Review of minibinder designs against Escherichia coli YfcL

The target was YfcL, an uncharacterized protein from Escherichia coli. Its binding site was a mostly helical surface with adjoining loops, made up of hydrophobic side chains, glycines and several acidic residues.

Target sequence: MIAEFESRILALIDGMVDHASDDELFASGYLRGHLTLAIAELESGDDHSAQAVHTTVSQSLEKAIGAGELSPRDQALVTDMWENLFQQASQQ

The starting design was a helical minibinder of 69 residues: PSREARRALRVLRALARAVGEDDIYVRVLASRYREARELEERGDPGDVKEASQIFKKVERLASFLLSLQ

Co-folded model of the target and the binder:
Amino acid sequence: MIAEFESRILALIDGMVDHASDDELFASGYLRGHLTLAIAELESGDDHSAQAVHTTVSQSLEKAIGAGELSPRDQALVTDMWENLFQQASQQ
Amino acid sequence: PSREARRALRVLRALARAVGEDDIYVRVLASRYREARELEERGDPGDVKEASQIFKKVERLASFLLSLQ
Repeated sequence: MIAEFESRILALIDGMVDHASDDELFASGYLRGHLTLAIAELESGDDHSAQAVHTTVSQSLEKAIGAGELSPRDQALVTDMWENLFQQASQQ
Repeated sequence: PSREARRALRVLRALARAVGEDDIYVRVLASRYREARELEERGDPGDVKEASQIFKKVERLASFLLSLQ
């Protein structure tokens, strides 16, 4: 279920706030925004799978990276954070 | 304040009005903005360059989050 999956990712992000560096908090803000966008897009469609979330968020991040919005370091941080959060939220 | 600083603050304030001043990302971006202003006030070329990079990051993230409202 897409809403429970989103809630798990958001809870993981919230759990890191007290321990994250400023750079990690900045990266989490990017991820949270792209996640919100992806979920809104997916809720209007028929595919609510975890794979659809991964694809949609990853495409959204790649578009932002391709536009030159993030330094190479921030790109790596965001990408690594997303993969870790997705793996954790995918565990049952 | 530089042109980059003014643009960053303008968008940050717009975000704060949309989502509230207590929002965690509003607070983080405000903190980064203030840090960058201190660097800019020092005036050293390296500090001014660092401040510029921070102002750009603040403006871009705030604009992105605001666009989702």

The binder's second and third helices faced the target. Each design was made from the best one so far, the incumbent, and compared with it. All structures and binding effects described here came from computation rather than measurement.

Design 1. The predicted outcome of Ile24Lys/Glu35Tyr, both in the second helix, was a slight improvement in engagement of the target. Ile24 had rested against target Val17, whereas Lys24 formed a salt bridge with target Asp18. Tyr35 made no lasting contact, but it removed a negative charge from beside target Asp22. Either change could suit an acidic surface, and this design did not separate them. Both were carried forward.

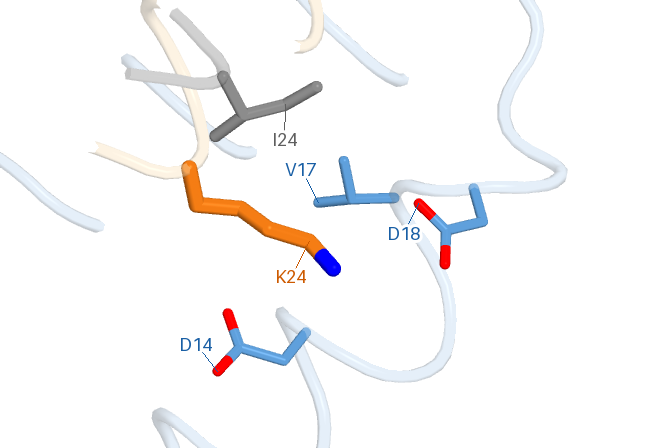
Ile24Lys near target Asp14, Val17 and Asp18, with the old side chain gray, the new one orange and target residues blue. These views use one predicted model apiece and draw its polar contacts as dashes; the discussion ignores those that don't recur across predictions.

Design 2. Against the target, the reversion Lys24Ile made for an essentially unchanged binder in the model. It traded the salt bridge with target Asp18 for hydrophobic contact with target Val17. The two interactions appeared to be of similar value, which suggested that the earlier gain owed more to position 35. The incumbent kept Lys24.

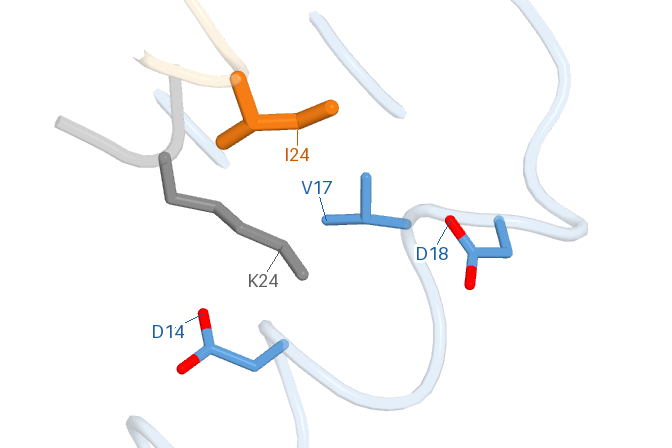
Lys24Ile beside target Asp14, Val17 and Asp18.

Design 3. The binder with Leu61Gly was predicted to be far weaker than the incumbent. Leu61, in the third helix, had covered target Leu25, Phe26 and Gly29, and without it the binder could not be placed reliably. Glycine has no side chain to fill that space and also destabilizes helices, so both effects may have contributed. Leu61 stayed.

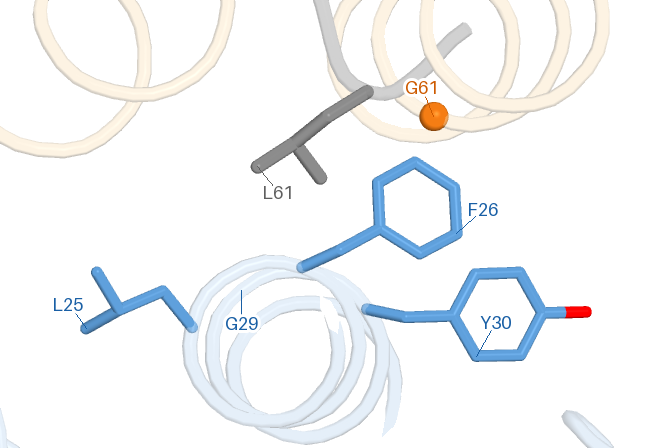
Leu61Gly with target Leu25, Phe26, Gly29 and Tyr30.

Design 4. According to the structural model, Arg13Glu slightly increased binding. Neither residue at this first-helix position held a contact with the target, so the contacts did not explain the gain. This design became the incumbent.

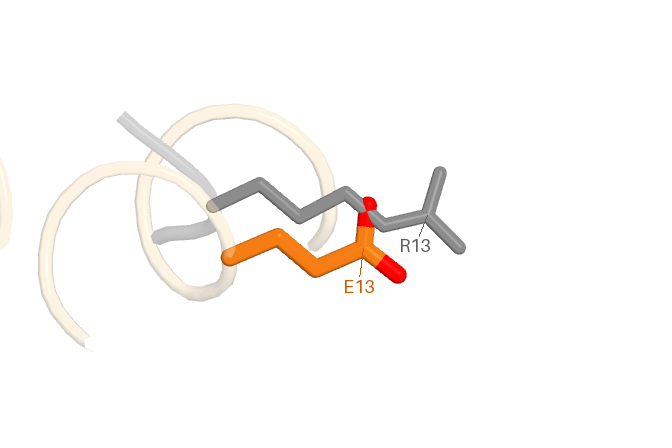
Arg13Glu, with no target residue near enough to be drawn.

Design 5. Asp23Asn, in the binder loop leading into the second helix, disfavored predicted binding. Neither side chain engaged the target, although neighboring Lys24 lost its contact with target Val17. Aspartate often stabilizes the start of a helix, so an indirect effect was plausible but unconfirmed. The substitution was dropped.

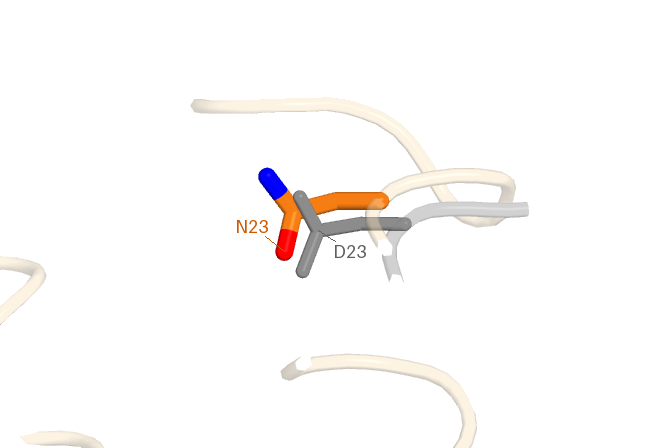
Asp23Asn on the binder, with no target residue within drawing range.

Design 6. With Tyr25Gln, affinity for the target was expected to decrease. From the second helix, Tyr25 had lain across target Val17, Leu25, Ser28, Gly29 and Arg32, hydrogen bonding to Ser28 and to the backbone of Ser28 and Gly29. The glutamine design had no dependable bound arrangement. Glutamine can also form hydrogen bonds, so the broad ring and its reach were probably what was missed. Tyr25 was retained.

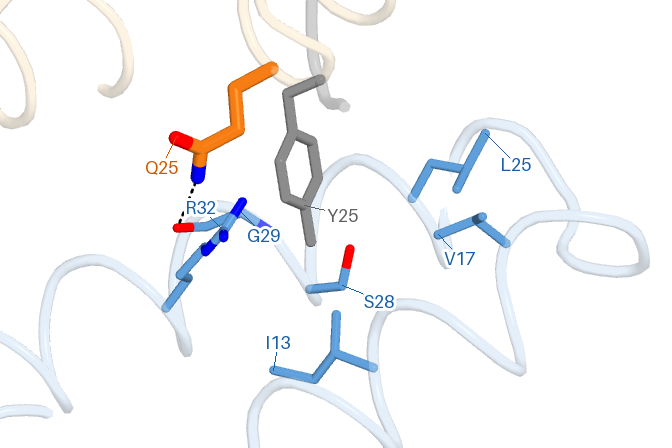
Tyr25Gln among target Ile13, Val17, Leu25, Ser28, Gly29 and Arg32.

Design 7. The computed outcome of Val28Ala, in the second helix, was a loss of engagement. Alanine still touched target Leu25, as valine had, but the binder moved. Its Ser31 and Arg32 gained polar contacts with target Asp22 and Asp23, respectively, while Tyr25 lost part of its hold. Valine's bulk may have kept the helix positioned for Tyr25. The incumbent stood.

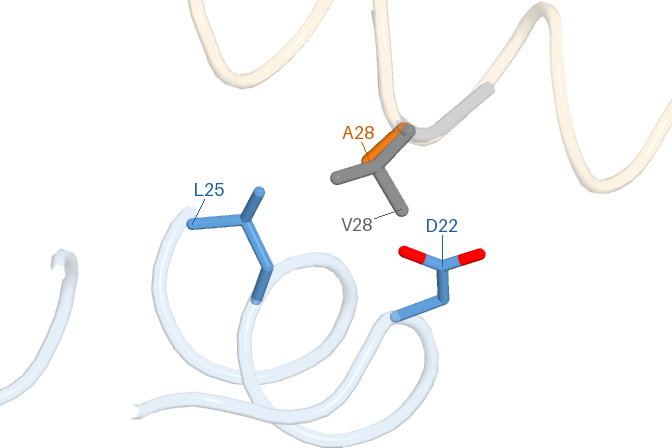
Val28Ala near target Asp22 and Leu25, with the old binder laid onto the new pose.

Design 8. Arg32Asn, further along the second helix, made for a worse binder in the prediction. The binder's arginine had formed a salt bridge with target Asp22, which the short, neutral asparagine only grazed. Tyr25 also lost contacts, and new packing against target Phe26 and Tyr30 did not compensate. Length and positive charge both seemed useful here, and the arginine was kept.

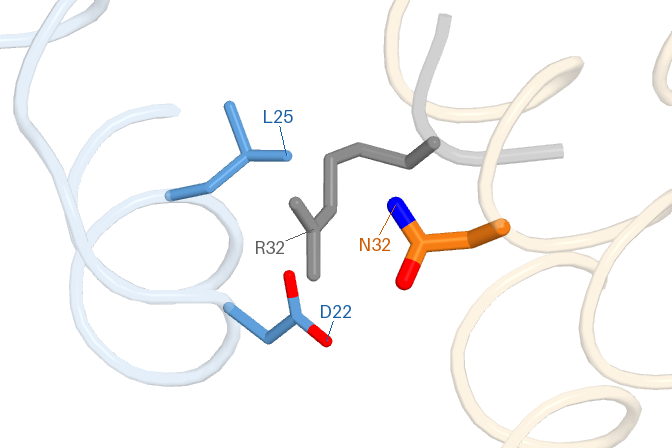
Arg32Asn beside target Asp22 and Leu25.

Design 9. The binder with Lys24His/Arg32Tyr was modelled as far weaker than the incumbent. These second-helix substitutions removed the charges that had paired with target Asp18 and Asp22, and no trustworthy placement emerged. The loss agreed with design 8, but it could not be assigned to either substitution alone. Neither was adopted.

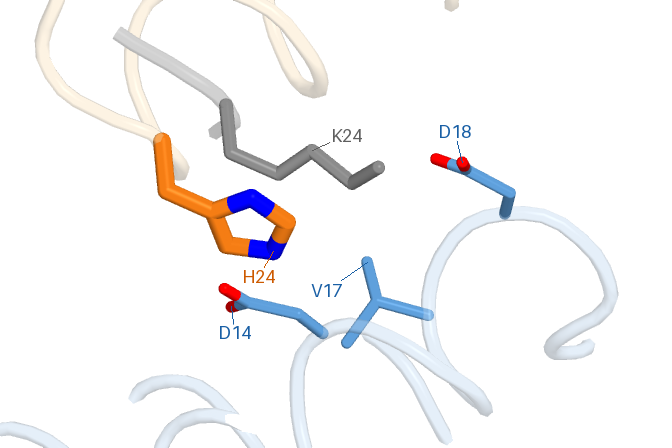
Lys24His near target Asp14, Val17 and Asp18.

Design 10. According to the structural model, Arg7Glu/Lys24Ile left binding about the same. Position 7, in the first helix, had no stable contact before or after. Ile24 kept the contact with target Val17 and gave up the salt bridge to target Asp18, while binder Arg60 lost its pairing with target Asp74. Neither bridge appeared essential. The incumbent was unchanged.

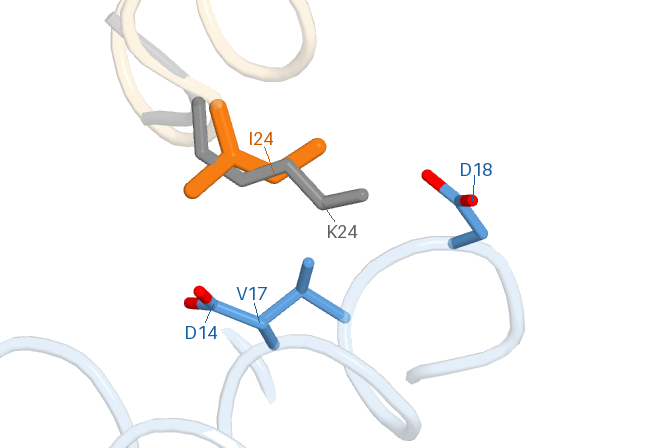
Lys24Ile with target Asp14, Val17 and Asp18.

Design 11. Arg7Glu/Tyr35Glu, in the first and second helices, slightly disfavored computed binding. Neither position touched the target consistently in either form, though binder Arg60 and Leu61 lost contacts. Because Arg7Glu had been tolerated in design 10, the likelier cause was the return of a negative charge at position 35, near acidic target residues. That change was not tested alone, and both were set aside.

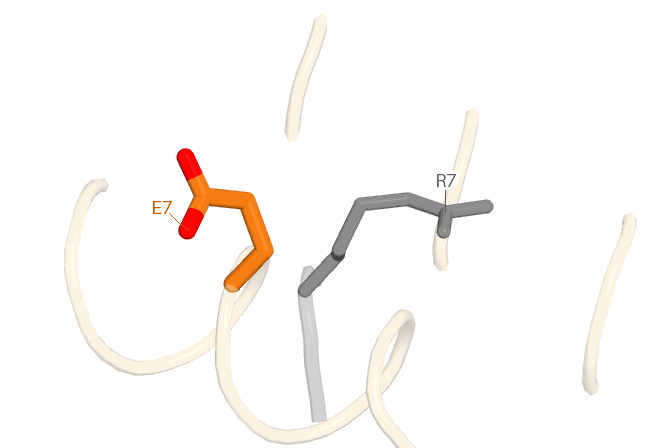
Arg7Glu, with no target residue close enough to appear.

Design 12. With Leu68Ser, at the end of the third helix, affinity was predicted to fall. Leucine had lain against target Gly33 and Leu37, whereas serine reached only Leu37. Binder Lys24 and Tyr25 also came away from target Val17. A small polar side chain probably covered this nonpolar patch poorly, and Leu68 stayed.

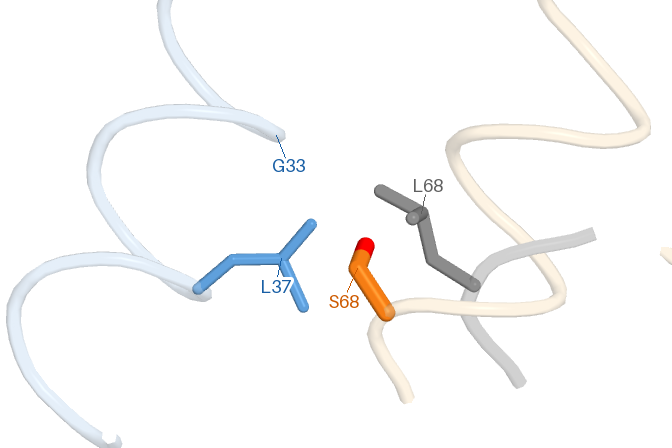
Leu68Ser beside target Gly33 and Leu37.

Design 13. The modelled outcome of Tyr25Asn was a large loss of engagement. With the tyrosine's packing and hydrogen bonds around target Ser28 and Gly29 removed, the binder's position became uncertain. Asparagine is shorter than glutamine and fared worse, which supported the inference that this second-helix position needed size as well as a polar group. The incumbent kept Tyr25.

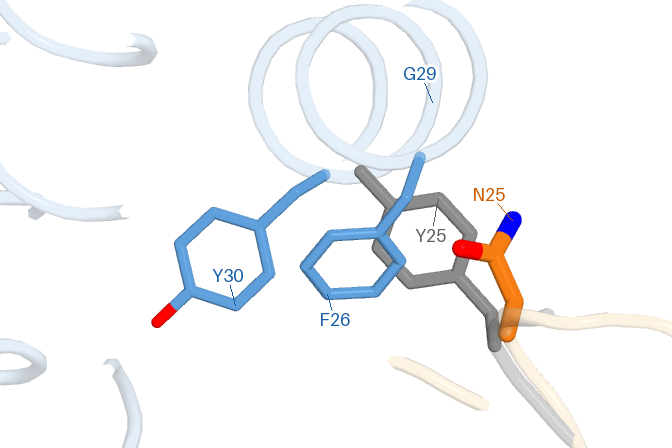
Tyr25Asn near target Phe26, Gly29 and Tyr30, with the old binder superposed on the new pose.

Design 14. Against the target, Arg60Ile made for a binder of about the same predicted strength. From the third helix, arginine had leaned on target Phe26 and paired with target Asp74, while isoleucine met target Glu69 instead. Binder Val28 and Leu29 picked up contact with Phe26, which may have offset the loss. The substitution was not carried forward.

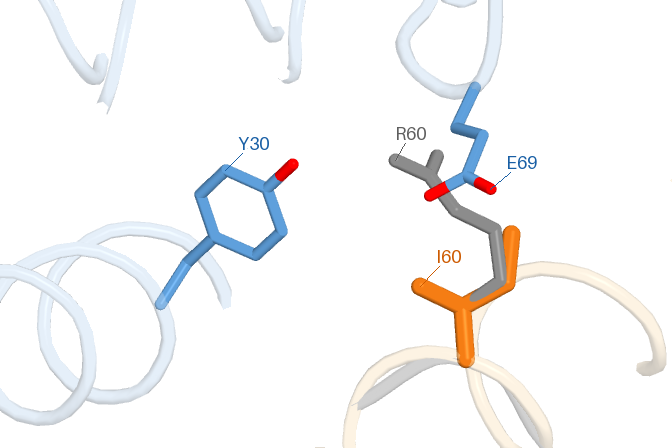
Arg60Ile near target Tyr30 and Glu69, with the old binder laid onto the new pose.

Design 15. The binder with Phe64Leu, also in the third helix, was computed to be comparable to the incumbent. Phenylalanine had covered target Tyr30, Gly33 and His34, and leucine settled against target Phe26 and Tyr30. Hydrophobic bulk apparently sufficed without an aromatic ring. Phe64 remained in place.

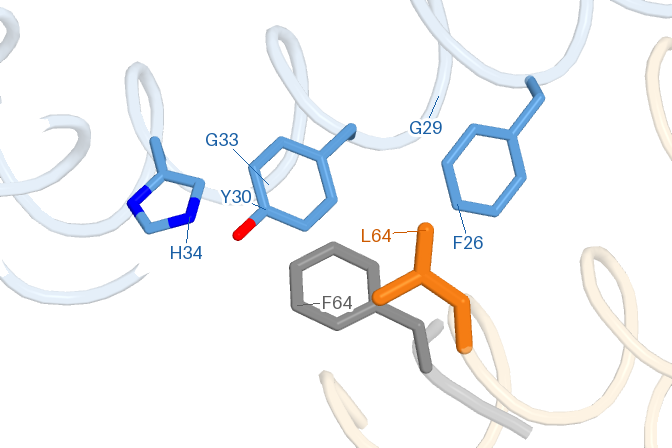
Phe64Leu among target Phe26, Gly29, Tyr30, Gly33 and His34.

Design 16. According to the structural model, Lys57Ala greatly increased binding. Lys57, in the third helix, had formed a salt bridge with target Asp23. With alanine the binder shifted, so that Ala57 sat against target Phe26 and its backbone hydrogen bonded to that of target Glu69. Binder Arg32 took over the pairing with target Asp23, although Tyr25 gave up some contacts. Removing the long, charged side chain probably let the helix lie closer to the target loop. This design became the incumbent.

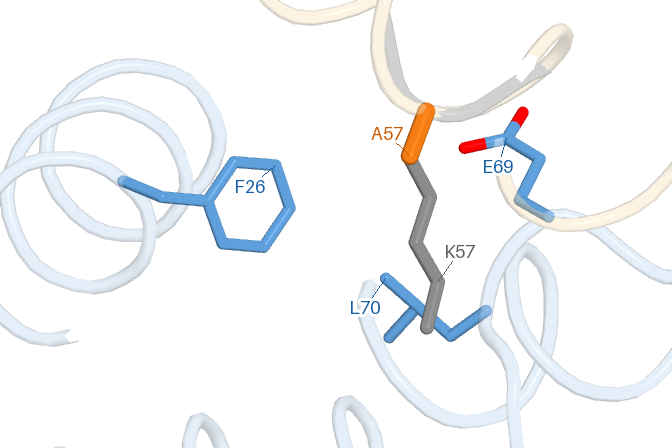
Lys57Ala near target Phe26, Glu69 and Leu70, with the old binder superposed on the new pose.

Design 17. Asp47Ser/Phe64Tyr, both in the third helix, probably disfavored binding in the model. Position 47 had no persistent contact either way. Phe64 had covered target Gly33, His34 and Leu37, whereas tyrosine lay against target Arg32 and Gly33 and hydrogen bonded to target Thr36. The backbone bond between Ala57 and target Glu69 was lost. Accommodating the hydroxyl may have displaced the helix, but the two substitutions were not separated. Neither was kept.

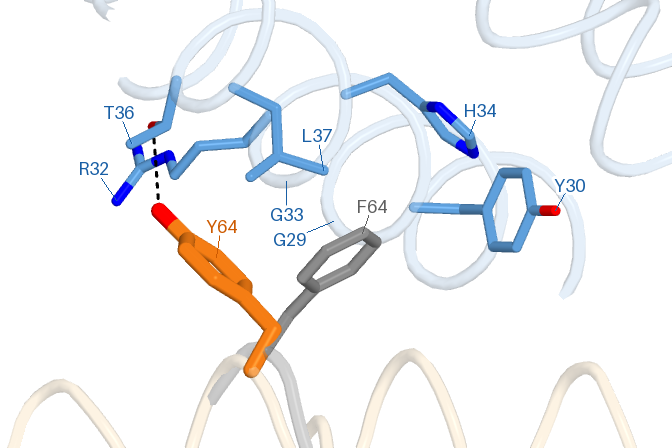
Phe64Tyr with target Arg32, Gly33, His34, Thr36 and Leu37.

Design 18. With Phe64Arg, affinity was expected to drop sharply. Arginine still reached target Gly33 and Leu37 but no longer His34. Binder Ala57 lost its backbone bond to target Glu69, and Arg60 left target Tyr30. A charged group was probably costly on a patch that had accepted both phenylalanine and leucine. The incumbent stood.

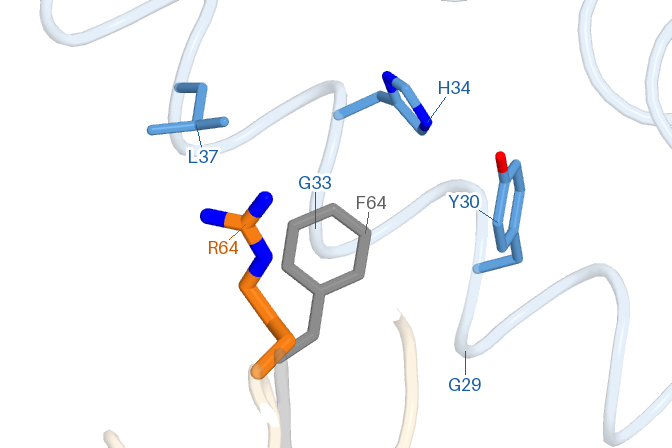
Phe64Arg among target Gly29, Tyr30, Gly33, His34 and Leu37.

The best design overall was design 16, which carried Arg13Glu/Ile24Lys/Glu35Tyr/Lys57Ala. It was predicted to bind far better than the starting design, and its interface was modelled with confidence.

Final sequence: PSREARRALRVLEALARAVGEDDKYVRVLASRYRYARELEERGDPGDVKEASQIFKAVERLASFLLSLQ

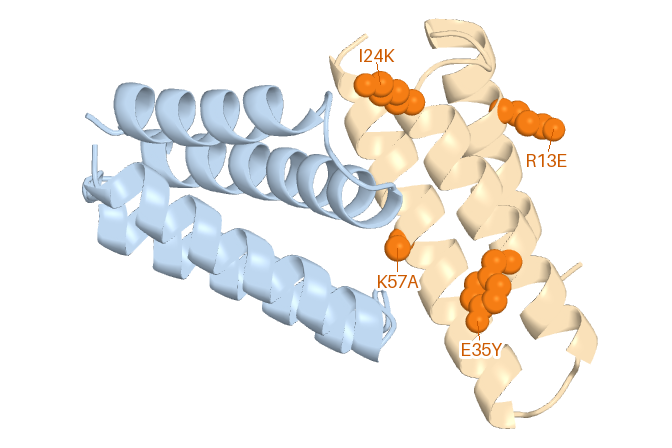
The final complex, with the target pale blue, the binder pale orange and the side chains that differ from the start as orange spheres.

Taken together, the predictions favored large side chains laid along the target helix from Leu25 to Leu37, where Gly29 and Gly33 left room for them. On the binder, that meant tyrosine at 25, leucine at 61 and phenylalanine or leucine at 64, supported by valine at 28. Leucine was also preferred to serine at 68, although it was not among the final design's contacts. At binder position 57, facing target Phe26 and the Glu69 loop, the preference was for something small, and alanine gave the largest predicted gain.

Around this core, the predictions favored a long, positive side chain at binder position 32, which finally paired with target Asp23 and Asp74 despite lying near target Arg73. More tentatively, they favored an uncharged residue at 35. Binder positions 24 and 60 accepted isoleucine in place of a salt bridge, though both were tested before Lys57Ala shifted the binder. The changes they disfavored were shrinking the side chains at 25, 28, 61 or 68, placing arginine at 64, and replacing the binder's Asp23 or Arg32 with asparagine.